The binder covered a surface of β-strands and adjoining loops on RelE, the mRNA-degrading endonuclease of a RelBE toxin-antitoxin system from Nocardiopsaceae. This patch mixed hydrophobic side chains with polar and charged ones.

Target sequence: MTIRSVLWTPEAQAVAQKLPRNLRKQVRESLAALATGPIPPDNASPDMGVPDAYHVITSERTMIVGVYENEVRVWVIRVNT

Starting antibody Fv: VH: EVQLVQSGAEVKKPGASVKVSCKASGYTFTTYNIYWVRQAPGQGLEWIGEIYPKLGVANFNEKFKSRATLTVDTSTSTAYLELSSLRSEDTAVYYCARAGPISYWGQGTLVTVSS VL: DIQMTQSPSSLSASVGDRVTITCKASQNVYPFLAWFQQKPGKAPKGLIYSATSLESGVPSRFSGSGSGTDFTLTISSLQPEDFATYYCQQSLDYPYTFGQGTKVEIK

Folding the sequences together gives this model.
């Protein structure tokens, strides 16, 4: 079993650090699932054009992530309003 | 072969609503987002929003959020855009498109709003 | 909103010319940048995805370059069928936005 490393853009990391506790928990759970889960990931949609990039969407927030063999890269986190 | 086929042209009066359909085929409908873009006559392209069919979750350009609704019917592989409180400036061709490295677009649906 | 500014708004060129269209984003959008071609009365057609990658079936005379905020679409040898309007689009953050378009006319 391979567990992928999680890497952050500085912009996404800054957003994550300021999230309310409940959203931080959601993000952590999503990333744990992405780090151990299949490619293509469950409950994620491919990006418009960037290969291996996916949108992980809930009613409360959207993440744009890259999912690679050994890495999950967090490009964007935004809170849905 | 991936195809997106849209409903036919509509003529509406100000204040009415329109619902445009986008039937997808040739791929697993629930896997990819559907985006909606419009183009007023002689103008550029404007993104309206997107919907993730697997979860039914939509995100909108704030400009349209109060008047636009995006839905899907997964049993028919069809996405819908409904735009309410129409104004003459909503006259445009409305396109659906599927996400992914290869872009697939519907043929467009002309919506004309005139008094 | 991320503003996308294309330059020029229109151009005229001869068959065989090298044509360059630029797109400037108000913030770093790399690699979430695409280029589209649109001919009158038709839906847009994707040319370039992920800033630099050519979509399948697109002629090799088209290329995309750039990163950060500055992006370029190049047509290395303009053909008569390349008469069209070209748009860049960012898909990094909502709302996704297009450049205003560049109309390419054949002299």

All structures and binding changes described here were a computational model's predictions, not observations. Binder residues carry the prefix H: (heavy chain) or L: (light chain), target residues carry none, and numbering runs sequentially along each chain. Each round altered the parent sequence, meaning the best design up to that point. The starting design had no reliably modelled position on the target, so its contacts were unknown.

## Round 1: H:Tyr32Phe

H:Tyr32Phe removed a hydroxyl from CDR-H1 and, compared with the parent sequence, produced equivalent predicted binding. The binder's placement remained uncertain, and the substitution was not kept.

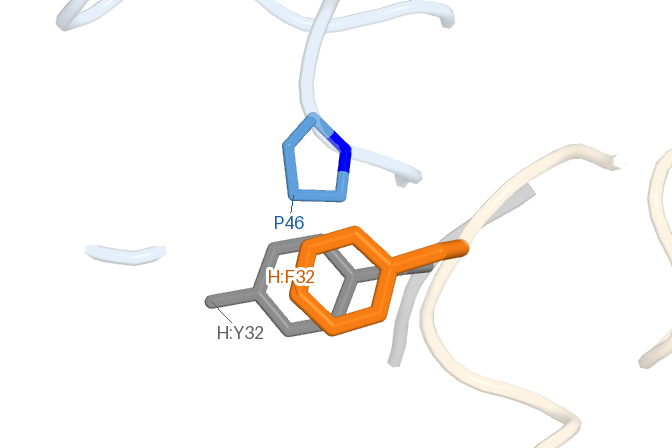
H:Tyr32Phe near Pro46, with the old side chain gray, the new one orange and the target blue. Throughout, dashed lines are the polar contacts of just the one model drawn; the text goes by what most predictions agree on, which may be fewer bonds.

## Round 2: H:Thr31Leu, L:Tyr30Asp, L:Tyr94His

For these substitutions in CDR-H1, CDR-L1 and CDR-L3, computed binding was steady. H:Leu31 grazed Ala44, Ser45 and Pro46, L:Asp30 brushed Trp75, and L:His94 lay against Arg78 and hydrogen-bonded to it. These contacts brought no evident advantage, and the parent sequence stood.

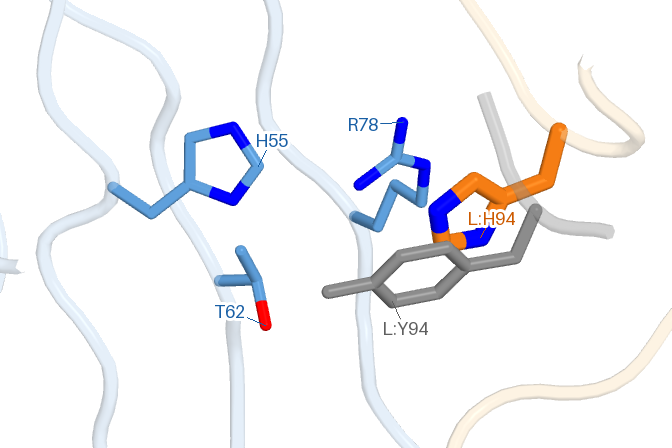
L:Tyr94His with target His55, Thr62 and Arg78.

## Round 3: H:Tyr32Glu, H:Lys54Leu, L:Tyr49Asn

This set replaced two aromatic rings with polar groups and removed a positive charge from CDR-H2. Modelled binding under it was impaired. With no dependable structure, the loss could not be traced to any one change.

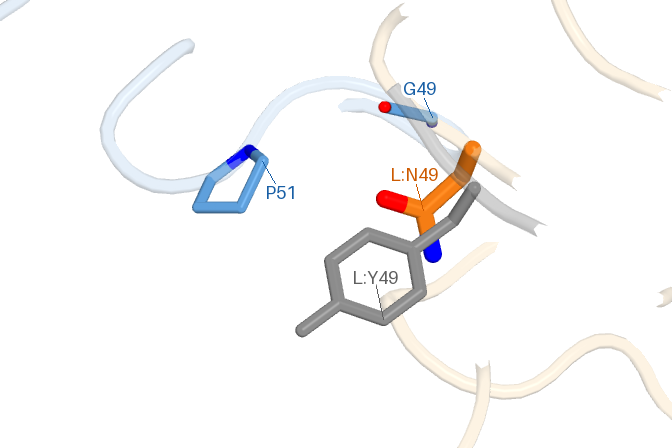
L:Tyr49Asn with target Gly49 and Pro51.

## Round 4: L:Ser50Tyr

When L:Ser50Tyr was introduced into CDR-L2, predicted binding was weakened. The complex stayed ill defined, so crowding by the larger ring was only a possible explanation.

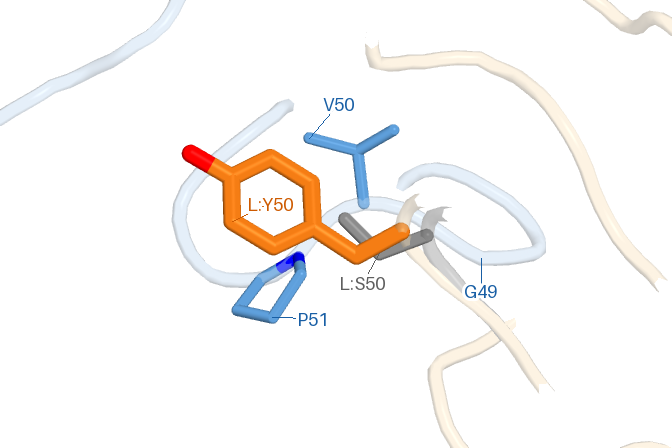
L:Ser50Tyr with target Gly49, Val50 and Pro51.

## Round 5: H:Tyr35Val

Computationally, the binder carrying H:Tyr35Val in CDR-H1 bound comparably to the parent sequence. The valine rested against Met48, a reasonable hydrophobic pairing, but was not carried forward.

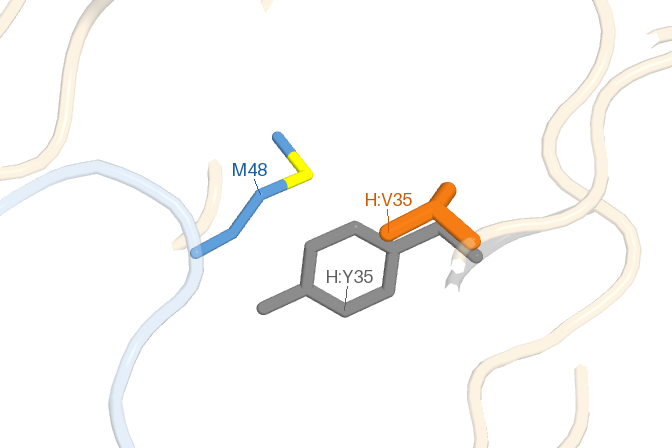
H:Tyr35Val beside target Met48, with the old binder superimposed on the new pose.

## Round 6: L:Ser50Gly

L:Ser50Gly removed a small polar side chain from CDR-L2 and produced tighter predicted binding. The binder now had a defined position, with the glycine lightly touching the target loop of Gly49, Val50 and Pro51. Since tyrosine had done worse here, a close approach to this loop probably required minimal bulk. The variant became the parent sequence.

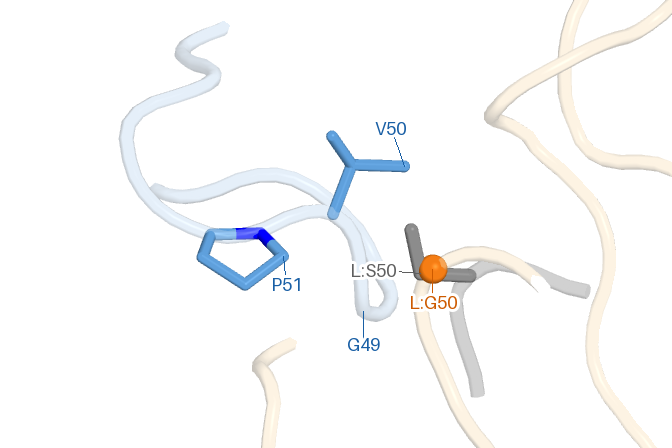
L:Ser50Gly with target Gly49, Val50 and Pro51.

## Round 7: H:Thr31Ala

H:Thr31 made a backbone hydrogen bond to Ser45. For H:Thr31Ala, modelled binding was steady. Alanine only skimmed Ala44, Ser45 and Pro46, and a hydrogen bond from H:Lys65 to Thr81 also disappeared. Neither bond appeared decisive in this setting, and threonine stayed.

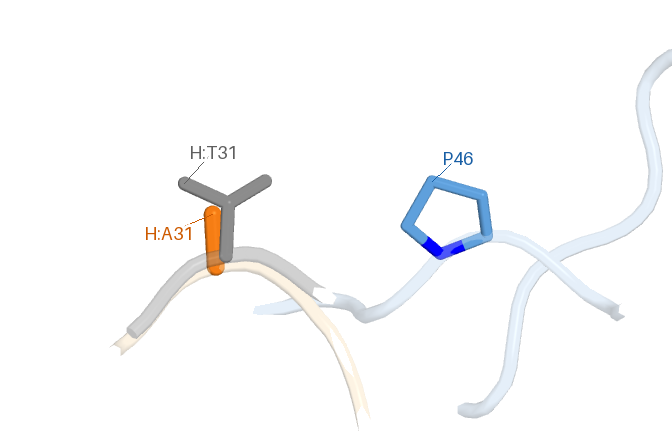
H:Thr31Ala near target Pro46.

## Round 8: H:Ala58Asn, H:Gly100Met, L:Tyr94Met

H:Ala58 had no persistent contact, H:Gly100 shared a main-chain hydrogen bond with Asp47, and L:Tyr94 both leaned on and hydrogen-bonded to Arg78. Predicted binding under the three substitutions was severely impaired, and the binder could no longer be placed reliably. Crowding in CDR-H3 or loss of the tyrosine could have been responsible, but the effects were not separated.

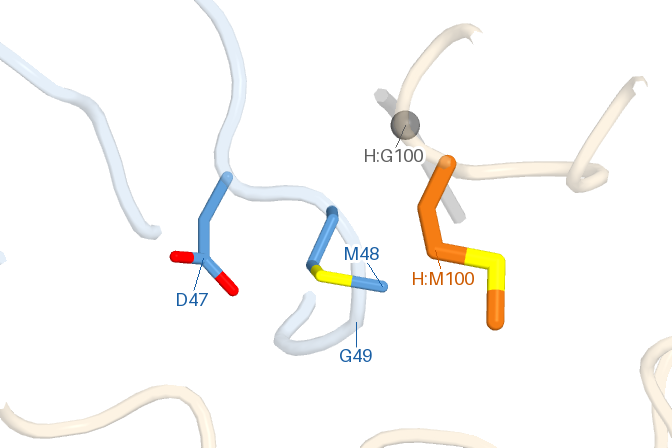
H:Gly100Met with target Asp47, Met48 and Gly49.

## Round 9: H:Glu50Asp

H:Glu50 in CDR-H2 just reached His55. When H:Glu50Asp was introduced, computed binding was improved, and the substitution joined the parent sequence. The shorter aspartate made no lasting target contact, so contacts did not explain the gain. Drawing a carboxylate back from the interface may have lowered the cost of stripping away its water.

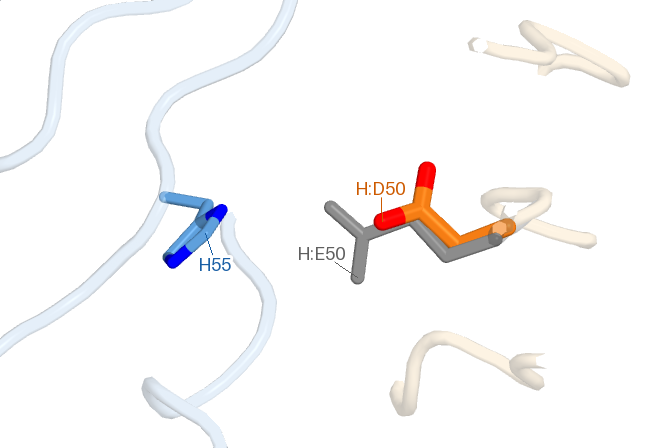
H:Glu50Asp near target His55.

## Round 10: H:Lys54Arg, L:Tyr49Val, L:Tyr94Phe

H:Lys54 hydrogen-bonded to Asn43, the framework residue L:Tyr49 covered Gly49 and Pro51, and L:Tyr94 lay against Arg78. Computationally, the triple variant bound unfavorably compared with the parent sequence. Each new residue kept the same partners, but H:Arg54 met Asn43 without the hydrogen bond. H:Leu55 gained contact with Thr58, while H:Tyr52 lost its hold on Asn43 and Ala44. A disturbed CDR-H2 may therefore have contributed.

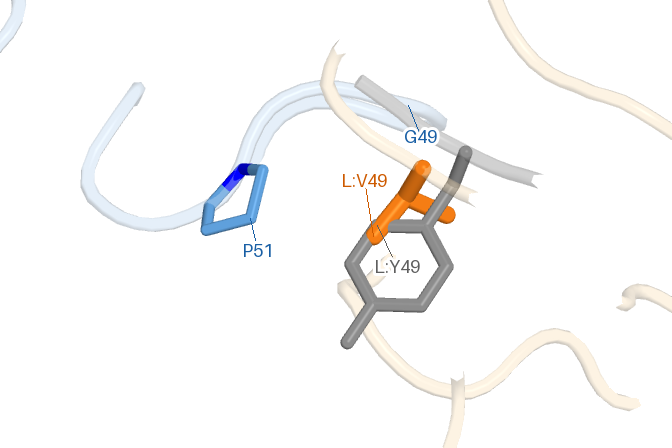
L:Tyr49Val with target Gly49 and Pro51.

## Round 11: H:Ile102Leu, L:Tyr30His, L:Glu55Gln

Neither H:Ile102 in CDR-H3 nor L:Glu55 in CDR-L2 consistently touched the target, and L:Tyr30 only brushed Trp75. Together, the substitutions produced much tighter predicted binding, and all three entered the parent sequence.

H:Leu102 packed against Met48 and formed a main-chain hydrogen bond with it. L:His30 still brushed Trp75, L:Gln55 had no regular partner, and L:Leu92 lost contact with Val76. Leucine branches farther from the backbone than isoleucine, which may have let the loop settle against Met48, although the light-chain changes, including the loss of a charge, could have shared the credit.

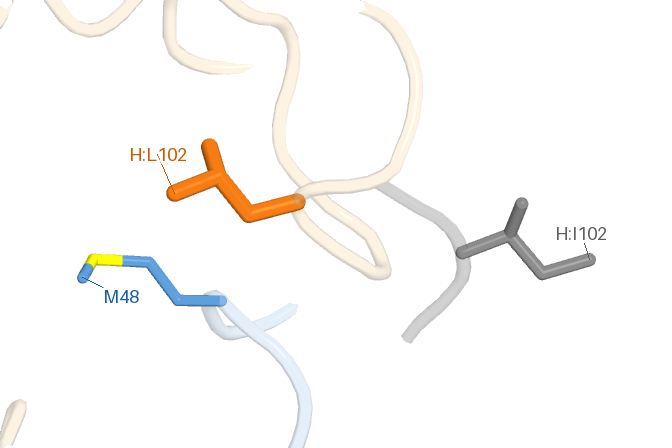
H:Ile102Leu beside target Met48, with the old binder superimposed on the new pose.

## Round 12: H:Ala99Gln

H:Ala99 in CDR-H3 lightly touched the stretch from Ser45 to Met48. For H:Ala99Gln, modelled binding was far lower. The glutamine and L:Tyr49 both packed against Met48, but the main-chain bonds of H:Gly100 and H:Leu102 vanished, as did contact between H:Leu55 and Ile57. The longer side chain probably wedged the backbones apart.

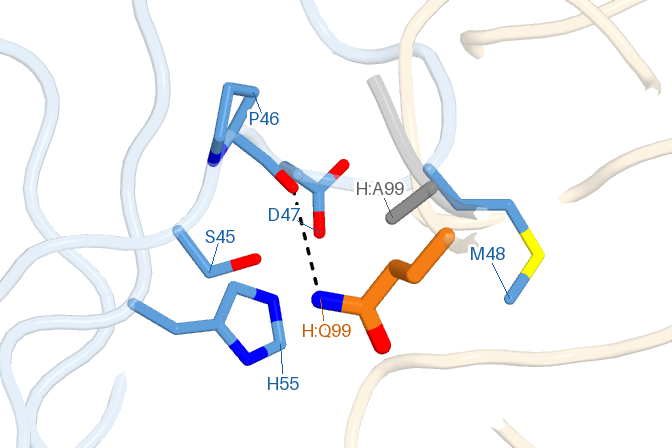
H:Ala99Gln with target Ser45, Pro46, Asp47, Met48 and His55.

## Round 13: H:Tyr32Ile

H:Tyr32 rested on Pro46. Predicted binding under H:Tyr32Ile was impaired. Isoleucine still met Pro46, and L:Gln89 gained contact with Met48, but H:Leu102 lost both its interactions there. Given the earlier tolerance of phenylalanine, albeit in a poorly defined complex, a flat ring seemed to suit the proline better than a branched chain.

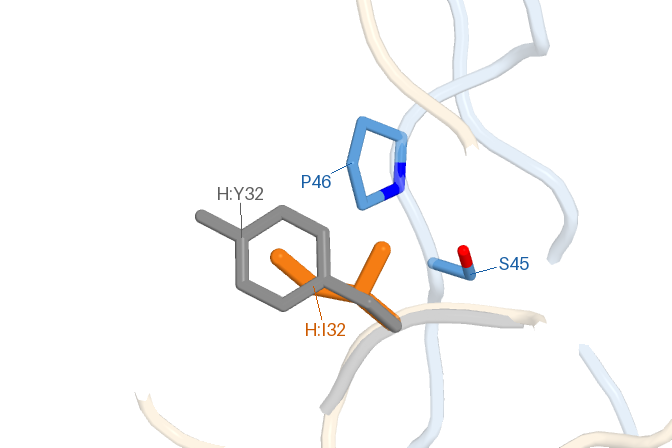
H:Tyr32Ile with target Ser45 and Pro46.

## Round 14: L:Phe32Ile

L:Phe32 in CDR-L1 nestled among Asp47, Val50, Ile64 and Trp75. When L:Phe32Ile was introduced, computed binding was greatly weakened, and no trustworthy placement remained. Isoleucine was hydrophobic too, but presumably lacked the breadth to span this largely nonpolar patch.

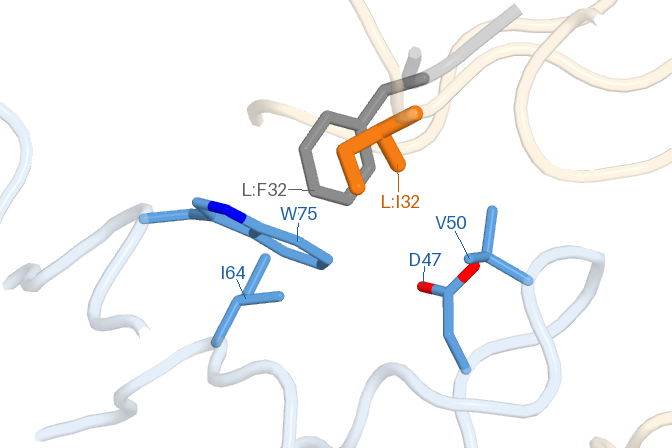
L:Phe32Ile with target Asp47, Val50, Ile64 and Trp75.

## Round 15: H:Leu102Phe

H:Leu102 held Met48 through packing and a main-chain hydrogen bond. Computationally, the binder carrying H:Leu102Phe bound far less favorably than the parent sequence. Phenylalanine made no sustained contact, and renewed packing of L:Leu92 against Val76 did not compensate. Of three hydrophobic residues tried here, only leucine engaged Met48, suggesting that shape governed the fit.

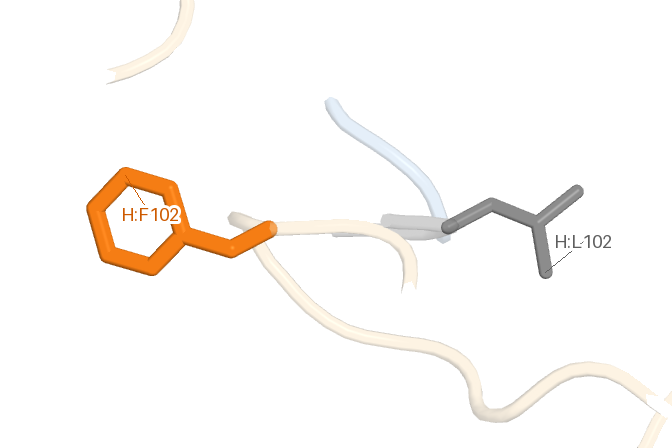
H:Leu102Phe, with the old binder superimposed on the new pose and no target residue near enough to draw.

## Round 16: H:Asn33Arg, H:Pro101Gly, L:Phe32Leu

H:Asn33 packed against Ser45 and made a backbone hydrogen bond to it, H:Pro101 grazed Asp47 through Gly49, and L:Phe32 occupied its patch beside Trp75. The substitutions produced much looser predicted binding and left the binder's position unresolved. A bulky arginine, a more flexible CDR-H3 and loss of the aromatic ring were all plausible causes.

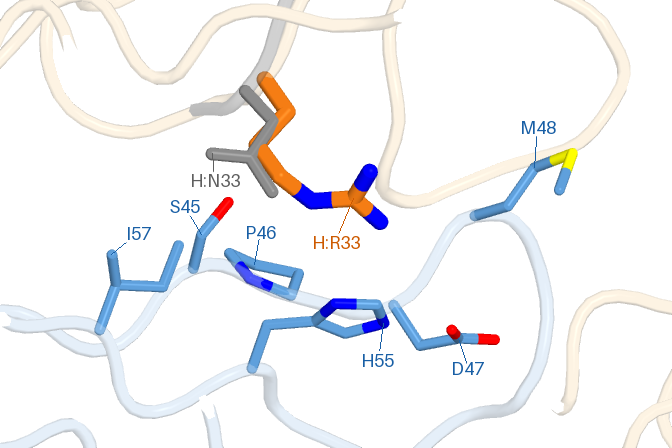
H:Asn33Arg with target Ser45 through Met48, His55 and Ile57.

## Round 17: L:Tyr94Phe

L:Tyr94 lay against Arg78. For L:Tyr94Phe alone, modelled binding was far lower. The ring still met Arg78, so the contacts left the loss unexplained. The hydroxyl apparently mattered, consistent with rounds 8 and 10, where nonpolar replacements accompanied losses, and with round 2, where polar histidine belonged to a neutral set.

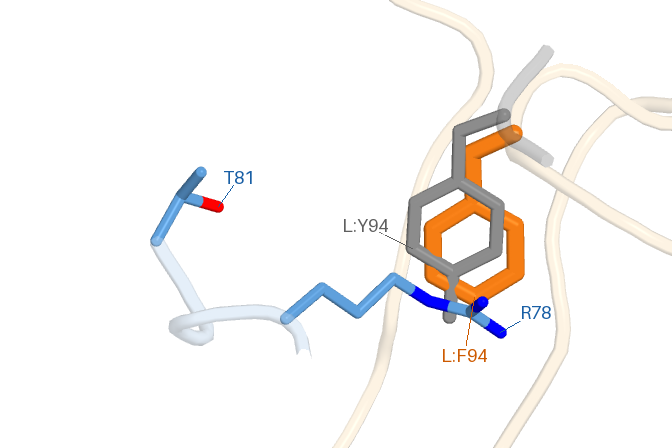
L:Tyr94Phe with target Arg78 and Thr81.

## Round 18: H:Gly100Ala

H:Gly100 paired its backbone with that of Asp47. Predicted binding under H:Gly100Ala was severely impaired. Alanine pressed on Pro46 and bonded to the backbone of Met48 instead. H:Ala99 gained packing against Met48, H:Asn33 traded packing on Ser45 for a hydrogen bond, and H:Tyr52 lost packing on Asn43 and Ala44. One methyl group seemed enough to shift the loop's register and unsettle its neighbors.

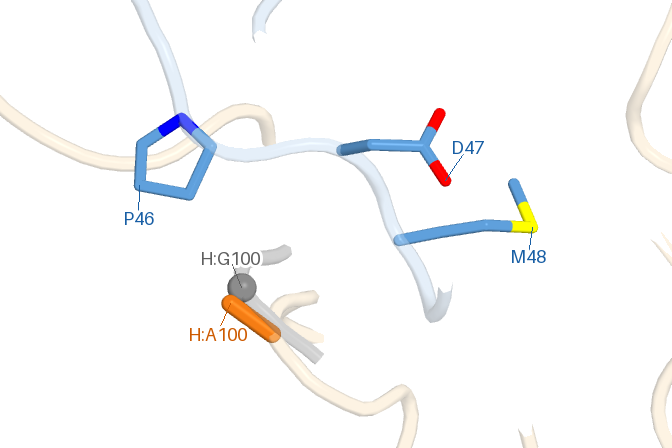
H:Gly100Ala with target Pro46, Asp47 and Met48.

## The resulting design and the target's preferences

The best design arose in round 11 and carried H:Glu50Asp, H:Ile102Leu, L:Tyr30His, L:Ser50Gly and L:Glu55Gln. Its interface was modelled with confidence, and its predicted binding far exceeded that of the start.

Final sequence: VH: EVQLVQSGAEVKKPGASVKVSCKASGYTFTTYNIYWVRQAPGQGLEWIGDIYPKLGVANFNEKFKSRATLTVDTSTSTAYLELSSLRSEDTAVYYCARAGPLSYWGQGTLVTVSS VL: DIQMTQSPSSLSASVGDRVTITCKASQNVHPFLAWFQQKPGKAPKGLIYGATSLQSGVPSRFSGSGSGTDFTLTISSLQPEDFATYYCQQSLDYPYTFGQGTKVEIK

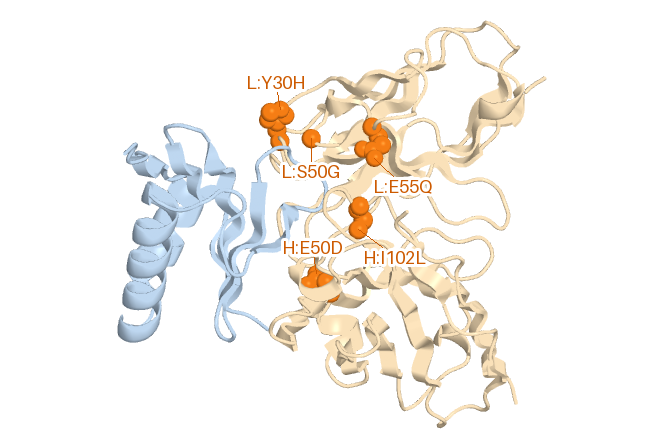
The final complex, with the target pale blue, the binder pale orange and side chains that differ from the start as orange spheres.

The predictions favored a close backbone fit of CDR-H3 against Asp47 and Met48, with small residues at H:Ala99 and H:Gly100 and leucine at H:102. H:Tyr35, L:Ser91 and L:Tyr96 completed the packing around Met48. Aromatic rings were preferred at H:Tyr32, against Pro46, and at L:Phe32, against Val50, Ile64 and Trp75. Beside Arg78, the preference at L:94 was for tyrosine with its hydroxyl intact. H:Tyr52 covered Asn43 through Ser45 and Ile57, although it was never itself varied.

The predictions also favored less bulk at two positions with little direct contact: glycine at L:50 and aspartate at H:50. They argued against enlarging the CDR-H3 residues, exchanging either position-32 ring for a branched chain, and treating similar hydrophobic side chains as interchangeable. Added packing did not make up for disrupted backbone pairing along this surface.